Substitutions in a nanobody modelled against Sphingopyxis thymidylate synthase

The target was thymidylate synthase from an unclassified Sphingopyxis, possibly a single domain of it.

Target sequence: MMTETSVVARVDTMVSSEVDGEVVIMSIESGHFFRLNHSASRIWDLLDTPKDLATLCRHLGDRFEMDAADGQADVVEFVSAMQAKGLLTVN

Starting nanobody, numbered sequentially rather than by an antibody scheme: QVQLVESGGGLVRTGGSLRLSCAASGSASGPRVTKWYRQAPGLQREWIATIETDGMTEYASSVEGRFTGSRENEETVYLYLNNLEPEDTAVYYCEVKDVVTQKKYWGQGTQVTVSS

Backbone model:
Amino acid sequence: MMTETSVVARVDTMVSSEVDGEVVIMSIESGHFFRLNHSASRIWDLLDTPKDLATLCRHLGDRFEMDAADGQADVVEFVSAMQAKGLLTVN
Amino acid sequence: QVQLVESGGGLVRTGGSLRLSCAASGSASGPRVTKWYRQAPGLQREWIATIETDGMTEYASSVEGRFTGSRENEETVYLYLNNLEPEDTAVYYCEVKDVVTQKKYWGQGTQVTVSS
Repeated sequence: MMTETSVVARVDTMVSSEVDGEVVIMSIESGHFFRLNHSASRIWDLLDTPKDLATLCRHLGDRFEMDAADGQADVVEFVSAMQAKGLLTVN
Repeated sequence: QVQLVESGGGLVRTGGSLRLSCAASGSASGPRVTKWYRQAPGLQREWIATIETDGMTEYASSVEGRFTGSRENEETVYLYLNNLEPEDTAVYYCEVKDVVTQKKYWGQGTQVTVSS
């Protein structure tokens, strides 16, 4: 279960680049390619260093003028989806 | 019930391009995930792309950078096939999954033939 202190980080076997504001990722392990939507791309960019969930949400809220309650739920949803795809680790 | 139709296949020269369409009409309970597969004669069906409900996409290494999926709307997904090679010759299928009911639907397939 993800909490405010959960640490989110990129999986280190992923190679990424950016095209027209969207992140493209290649998995070294599987050879699969991923194209992130705009929101997931912003989350990926912020994780150039690991961040806890509270910090991540604060950066996104400030940058994208998100309502705090709605913004946190959206961030949790995106982080969870990216974790399920093997792109991020949580704790 | 969901009715699913693939289209856009055809005969094209090496290096050519095609746009495949997966149209899923009818009553669906919720958002849809679309996967593309292909099957060449004598080979097993191969997963090649996934288009998520939110538009995120994933691709198999075998189609690396040459194929692009996009969601037009809840009913229609496209798969753009670029820089086609003879080894891409196959019947292409889409599978649509209704996320709420978990039901899966398959189309009849559309033939892609790439000539030398």

All structures and effects described here were predicted by a model, and none was checked by experiment.

1. The first design changed M to L at position 56, in the binder's CDR2, and ranked about level with the start. Methionine had rested against target L36 and N37, whereas leucine met target F34 and K85. Binder G55 gained a backbone hydrogen bond to target N37, while binder Y59 and S61 lost packing contacts. These gains and losses may have cancelled, and the starting design remained the running best.

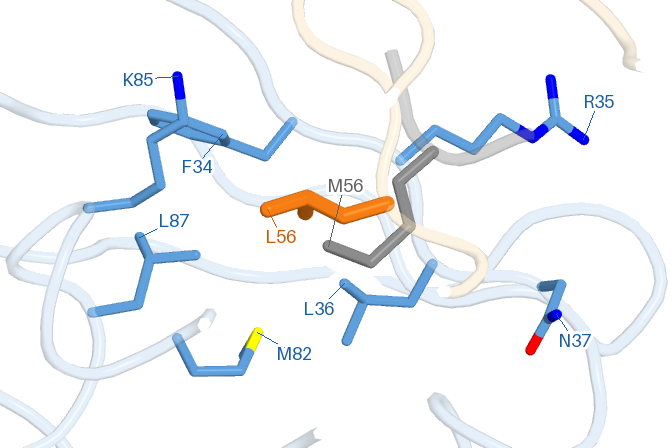
M to L at position 56, with the old side chain in gray, the new one in orange and target residues, including F34, L36, N37 and K85, in blue. Each close-up shows one of several predicted models, with close polar atoms joined by dashes; the discussion ignores those that don't recur across predictions.

2. Changing Y to F at position 59, also in CDR2, was predicted to impair binding. Tyrosine had lain against target F33 and shared a backbone hydrogen bond with it. With phenylalanine the model could not place the binder reliably. The earlier contacts did not explain why removing a hydroxyl should matter, and tyrosine was kept.

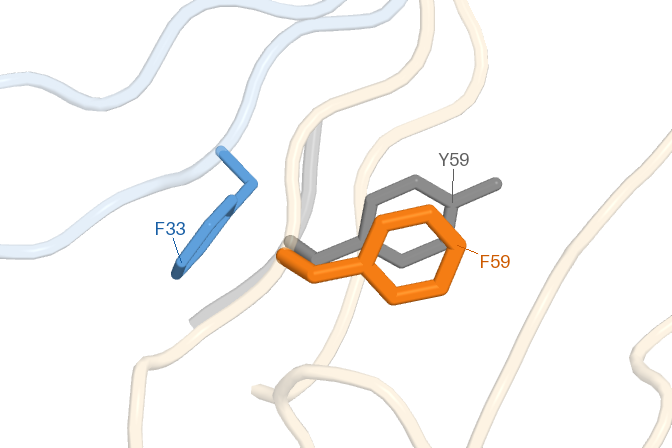
Y to F at position 59, beside target F33.

3. With G to M at CDR2 position 55, predicted binding was much stronger. Glycine had made no lasting contact. Methionine formed a backbone hydrogen bond with target loop residue N37 and laid its side chain against N37 and the helical residues A40, E77 and F78. Binder M56 also gained target F34 and A81, although some packing was lost elsewhere. The long, flexible, nonpolar side chain probably covered a surface that glycine had left empty. This became the running best.

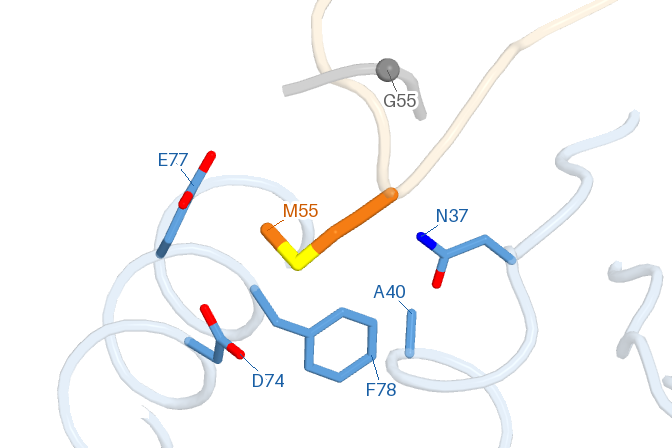
G to M at position 55, with the old binder overlaid on the new pose, near target N37, A40, E77 and F78.

4. Replacing Y with W at position 59 came out ahead in the prediction. Tryptophan kept the backbone hydrogen bond to target F33 but showed no new contact, and binder M55 lost its contact with target A40. The contacts therefore did not account for the gain. The design carrying M55 and W59 became the running best.

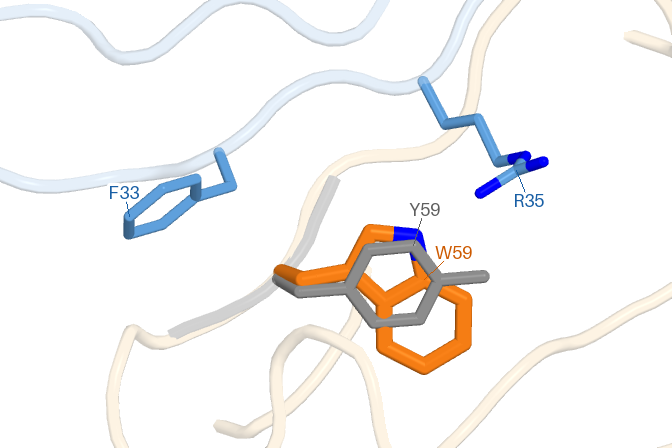
Y to W at position 59, with target F33 and R35.

5. Substitution of M to E at position 56 was predicted to be severely damaging. In the running best, methionine occupied a mostly hydrophobic patch formed by target strand residues F34 and L36 and helix residues A81, M82 and K85. The glutamate variant had no dependable binding pose. Burying a carboxylate there was probably too costly, even with a lysine nearby, and methionine stayed.

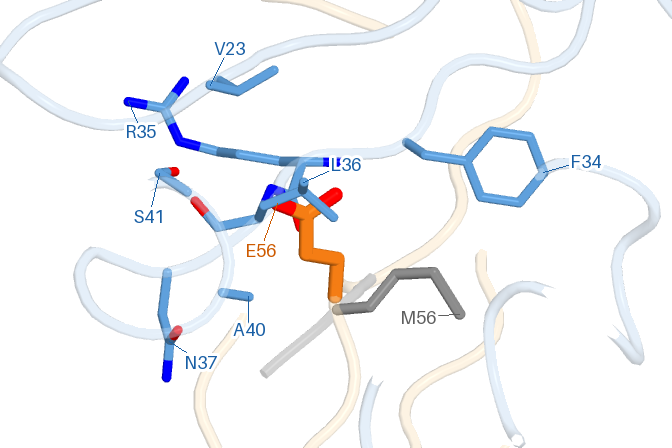
M to E at position 56, with the variant overlaid on the earlier pose, near target F34, L36 and N37.

6. This design combined M to S at position 55 with W to D at position 59, and ranked far worse than the running best. Serine lost the hydrogen bond to target N37 and the packing against N37, E77 and F78, and only grazed R35. Aspartate kept the backbone bond to target F33 and added a salt bridge to R35. Binder M56 lost target F34 and M82. Reduced nonpolar contact was a plausible cause, but the two effects could not be separated, and neither substitution was kept.

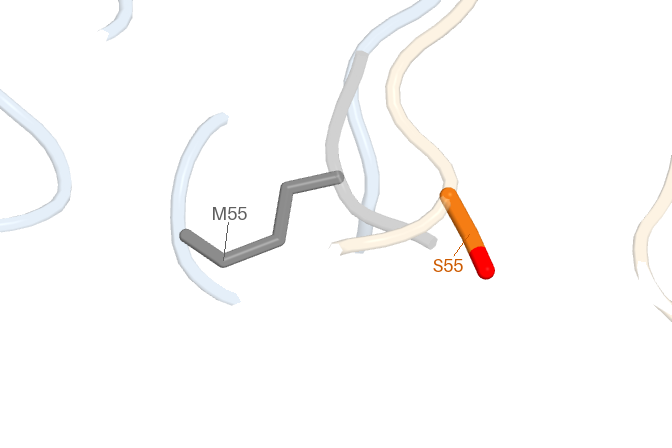
M to S at position 55, with the old binder overlaid on the new pose and no target residue near enough to be drawn.

7. Pairing M to W at position 55 with M to Y at position 56 came out behind in the prediction. Tryptophan held the backbone bond to target N37 and spread over S39, A40, I43, D74, E77 and F78. Tyrosine covered much the same patch as methionine, apart from target A81. A broader footprint thus brought no advantage. The two bulky neighbours may have crowded the site, but neither could be blamed individually, and the running best stood.

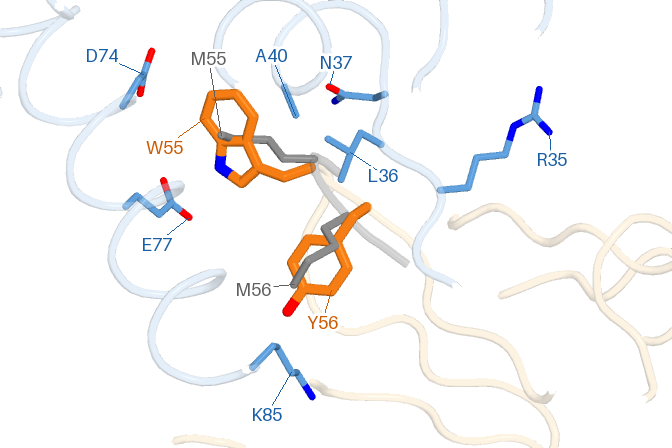
M to W at position 55 and M to Y at position 56, with target L36, N37, A40, D74, E77 and K85.

8. The substitution D to T at CDR2 position 54 was predicted to be tolerated, with essentially no change in rank. Both residues bonded to target N37 through the backbone, which may explain why the side chain mattered little. Binder E52 gained a salt bridge to target K85, while binder M56 lost contact with that lysine. Aspartate was retained.

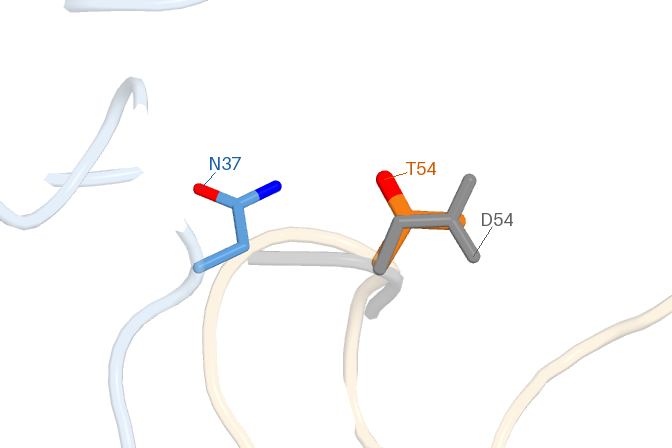
D to T at position 54, beside target N37.

9. Changing M to Y at position 56 together with V to A at position 100, in CDR3, was predicted to improve binding. Tyrosine covered the same target residues as methionine (F34, L36, A81, M82 and K85), and binder E52 formed a salt bridge with K85. Neither residue at position 100 made persistent contact with the target. A broad aromatic ring may have filled the patch more fully, although a contribution from A100 could not be excluded. Both substitutions entered the new running best.

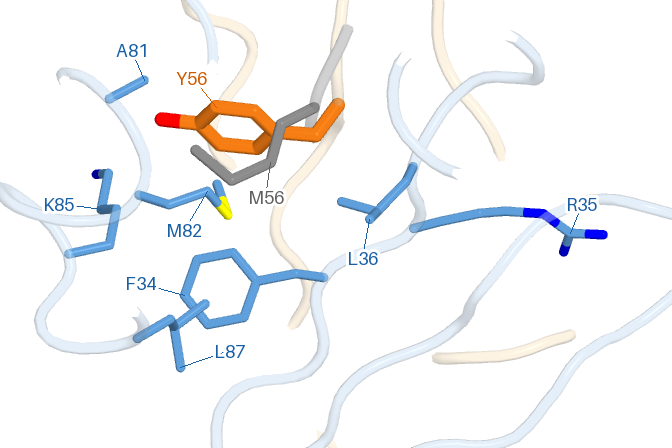
M to Y at position 56, among target F34, L36, A81, M82 and K85.

10. Predicted binding was weaker after changing Y to L at position 56. Leucine still reached target F34, A81 and M82 but no longer met L36 or K85. New packing of binder E52 against target K85, and of binder M55 against target N37, did not make up the difference. Leucine had matched methionine in the starting design, but here it seemed to span the patch less well than tyrosine, which was kept.

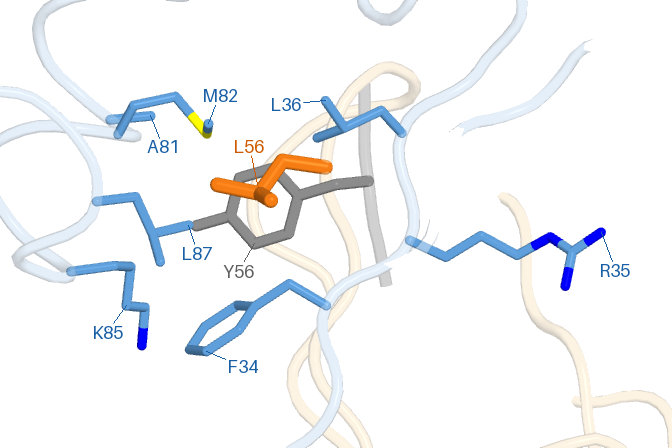
Y to L at position 56, among target F34, L36, A81, M82 and K85.

11. A design with Y to D at position 56 fell far behind in the prediction and was discarded. Where tyrosine had bridged the target's strand and helix, from F34 and L36 to A81, M82 and K85, aspartate left the model without a trustworthy pose. Together with the glutamate result, this suggested that the largely nonpolar patch could not accommodate a negative charge.

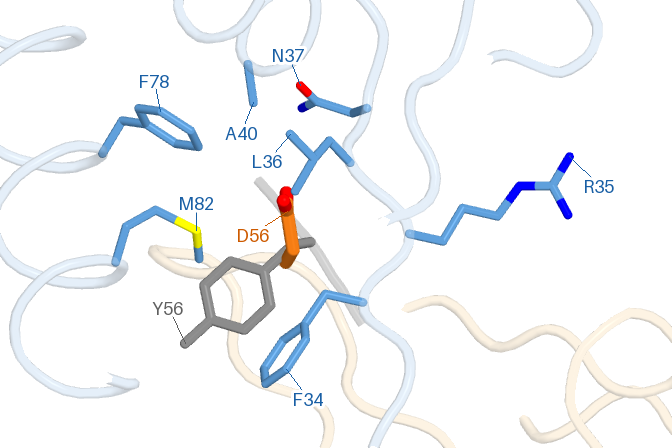
Y to D at position 56, with the variant overlaid on the earlier pose, near target F34, L36, F78 and M82.

12. Changing Y to T at position 56 was predicted to impair binding greatly. Threonine touched only target L36, giving up F34, A81, M82 and K85. Being uncharged was apparently not enough, as this short, partly polar side chain could not reach across to the helix. Tyrosine remained in the running best.

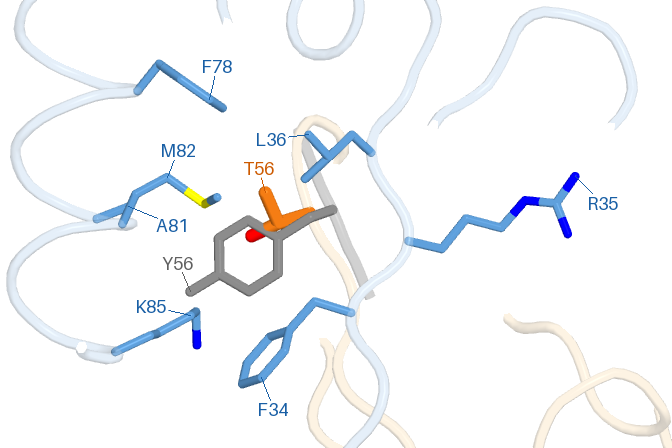
Y to T at position 56, with target F34, L36, A81, M82 and K85.

13. The combination of M to S at position 55 and E to A at CDR2 position 58 ranked far worse, and no reliable complex was obtained. Methionine had bonded to target N37 through its backbone and covered A40, E77 and F78. Glutamate had hydrogen-bonded to target H32, lain against H32 and F34, and formed a salt bridge with K85. Shortening both side chains probably removed too much of the interface, though their separate shares were unknown. Neither change was adopted.

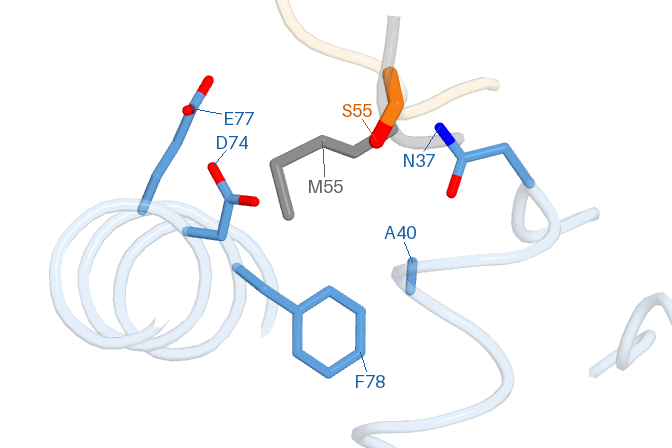
M to S at position 55, with the variant overlaid on the earlier pose, near target N37, A40, E77 and F78.

14. With T to A at CDR2 position 57, the design came out behind in the prediction. Alanine preserved threonine's backbone hydrogen bond to target strand residue R35, so the contacts did not explain the loss. One possibility was that threonine, which favors extended backbones, helped hold this segment in shape. It was left in place.

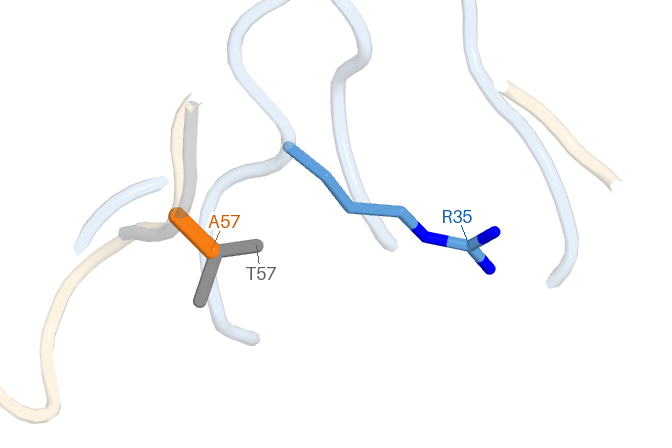
T to A at position 57, beside target R35.

15. Substituting T to I at position 57 was also predicted to weaken binding. The backbone bond to target R35 again survived, and binder E58 gained packing against target K85. Isoleucine shares threonine's branching and its preference for strands, so those properties alone seemed insufficient. Both replacements lacked the hydroxyl, which might have mattered, although no target contact showed this. The running best was unchanged.

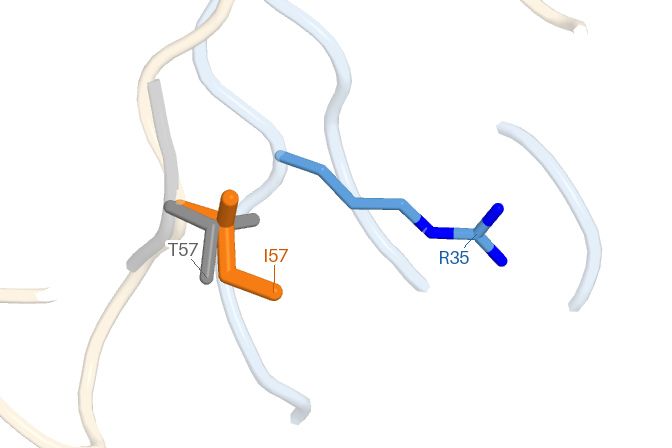
T to I at position 57, beside target R35.

16. Replacing W with E at position 59 was predicted to be highly damaging. Glutamate kept the backbone bond to target F33 and formed a salt bridge with R35, which also picked up hydrogen bonds from binder G65 and T68. However, binder framework residues S61 and E64 both lost contact with F33. Exposed polar contacts may have been poor compensation for uncovering that aromatic ring. As with aspartate in design 6, pairing with R35 came with a poorer rank, and tryptophan was kept.

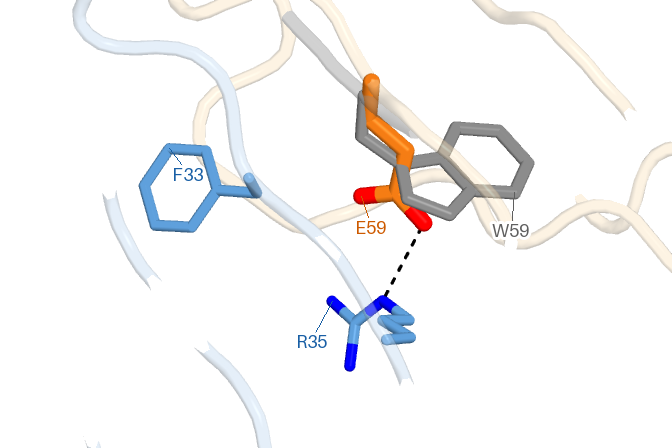
W to E at position 59, with target F33 and R35.

17. Predicted binding was much weaker when D to E at position 54 was combined with T to I at position 57. The backbone bonds to target N37 and R35 persisted, and binder W59 gained packing against target F33, F34 and R35. Since isoleucine alone had cost less, glutamate probably added to the loss. The contacts did not show how: aspartate had lain near the like charge of target E77, but no such approach was seen for glutamate. Both substitutions were dropped.

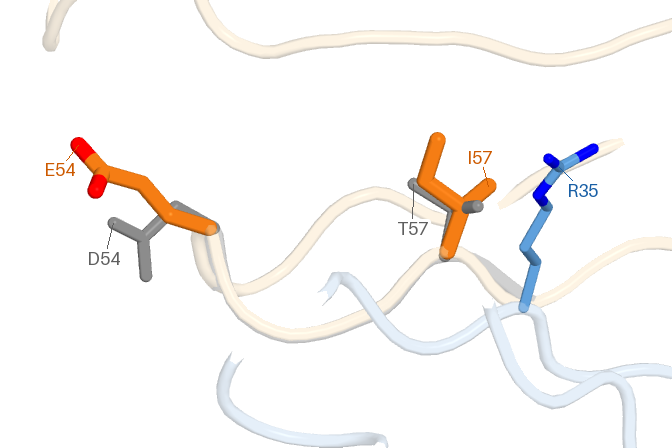
T to I at position 57 and D to E at position 54, with target R35.

18. Changing M to H at position 55 ranked far worse than the running best. Histidine kept the backbone bond to target N37 and the contacts with E77 and F78, but lost A40. That loss alone seemed too small an explanation, since design 4 had improved despite it. A rigid, polar ring probably suited this surface less well than a flexible, nonpolar chain. Methionine was retained.

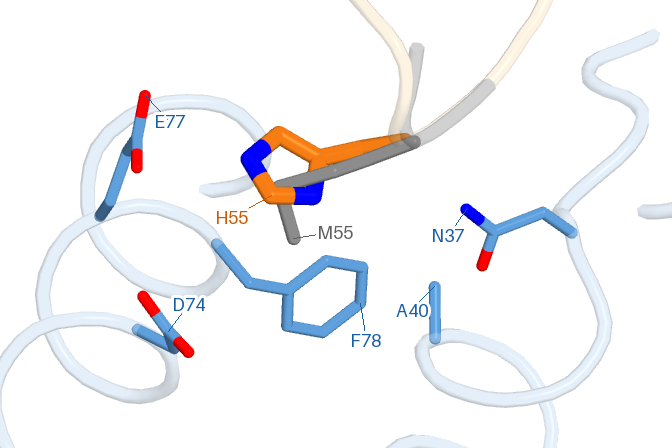
M to H at position 55, with target N37, A40, D74, E77 and F78.

The best design overall was design 9, which carried G to M at position 55, M to Y at position 56, Y to W at position 59 and V to A at position 100. It ranked far better than the start, and its interface was predicted with confidence.

Final sequence: QVQLVESGGGLVRTGGSLRLSCAASGSASGPRVTKWYRQAPGLQREWIATIETDMYTEWASSVEGRFTGSRENEETVYLYLNNLEPEDTAVYYCEVKDVATQKKYWGQGTQVTVSS

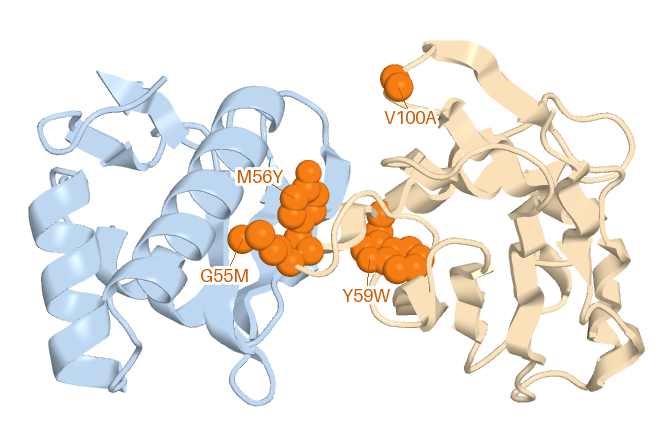
The final complex, with the target in pale blue, the binder in pale orange and the side chains that differ from the start as orange spheres.

The predictions favored a binder whose CDR2 ran along the target's strand and adjoining loop, with backbone hydrogen bonds from positions 59, 57 and 55 to target F33, R35 and N37. These bonds survived in several poorer designs, so the side chains also mattered. Position 55 did best with flexible, nonpolar methionine against target A40, E77 and F78. Position 56 called for a large, uncharged side chain spanning target F34, L36, A81, M82 and K85, with tyrosine in the best design. Threonine was preferred at position 57 and tryptophan at position 59, while position 54 accepted aspartate or threonine. Binder E52 and E58 paired with target K85, and framework W47, S61 and E64 covered target H32 and F33, although none of these binder residues was varied alone.

The predictions disfavored acidic or short side chains at position 56, glycine or histidine at position 55, alanine or isoleucine at position 57, and phenylalanine or glutamate at position 59, despite glutamate's salt bridge to target R35. Serine or tryptophan at position 55, alanine at 58, aspartate at 59 and glutamate at 54 appeared only in poorer double substitutions, so the case against each was less certain.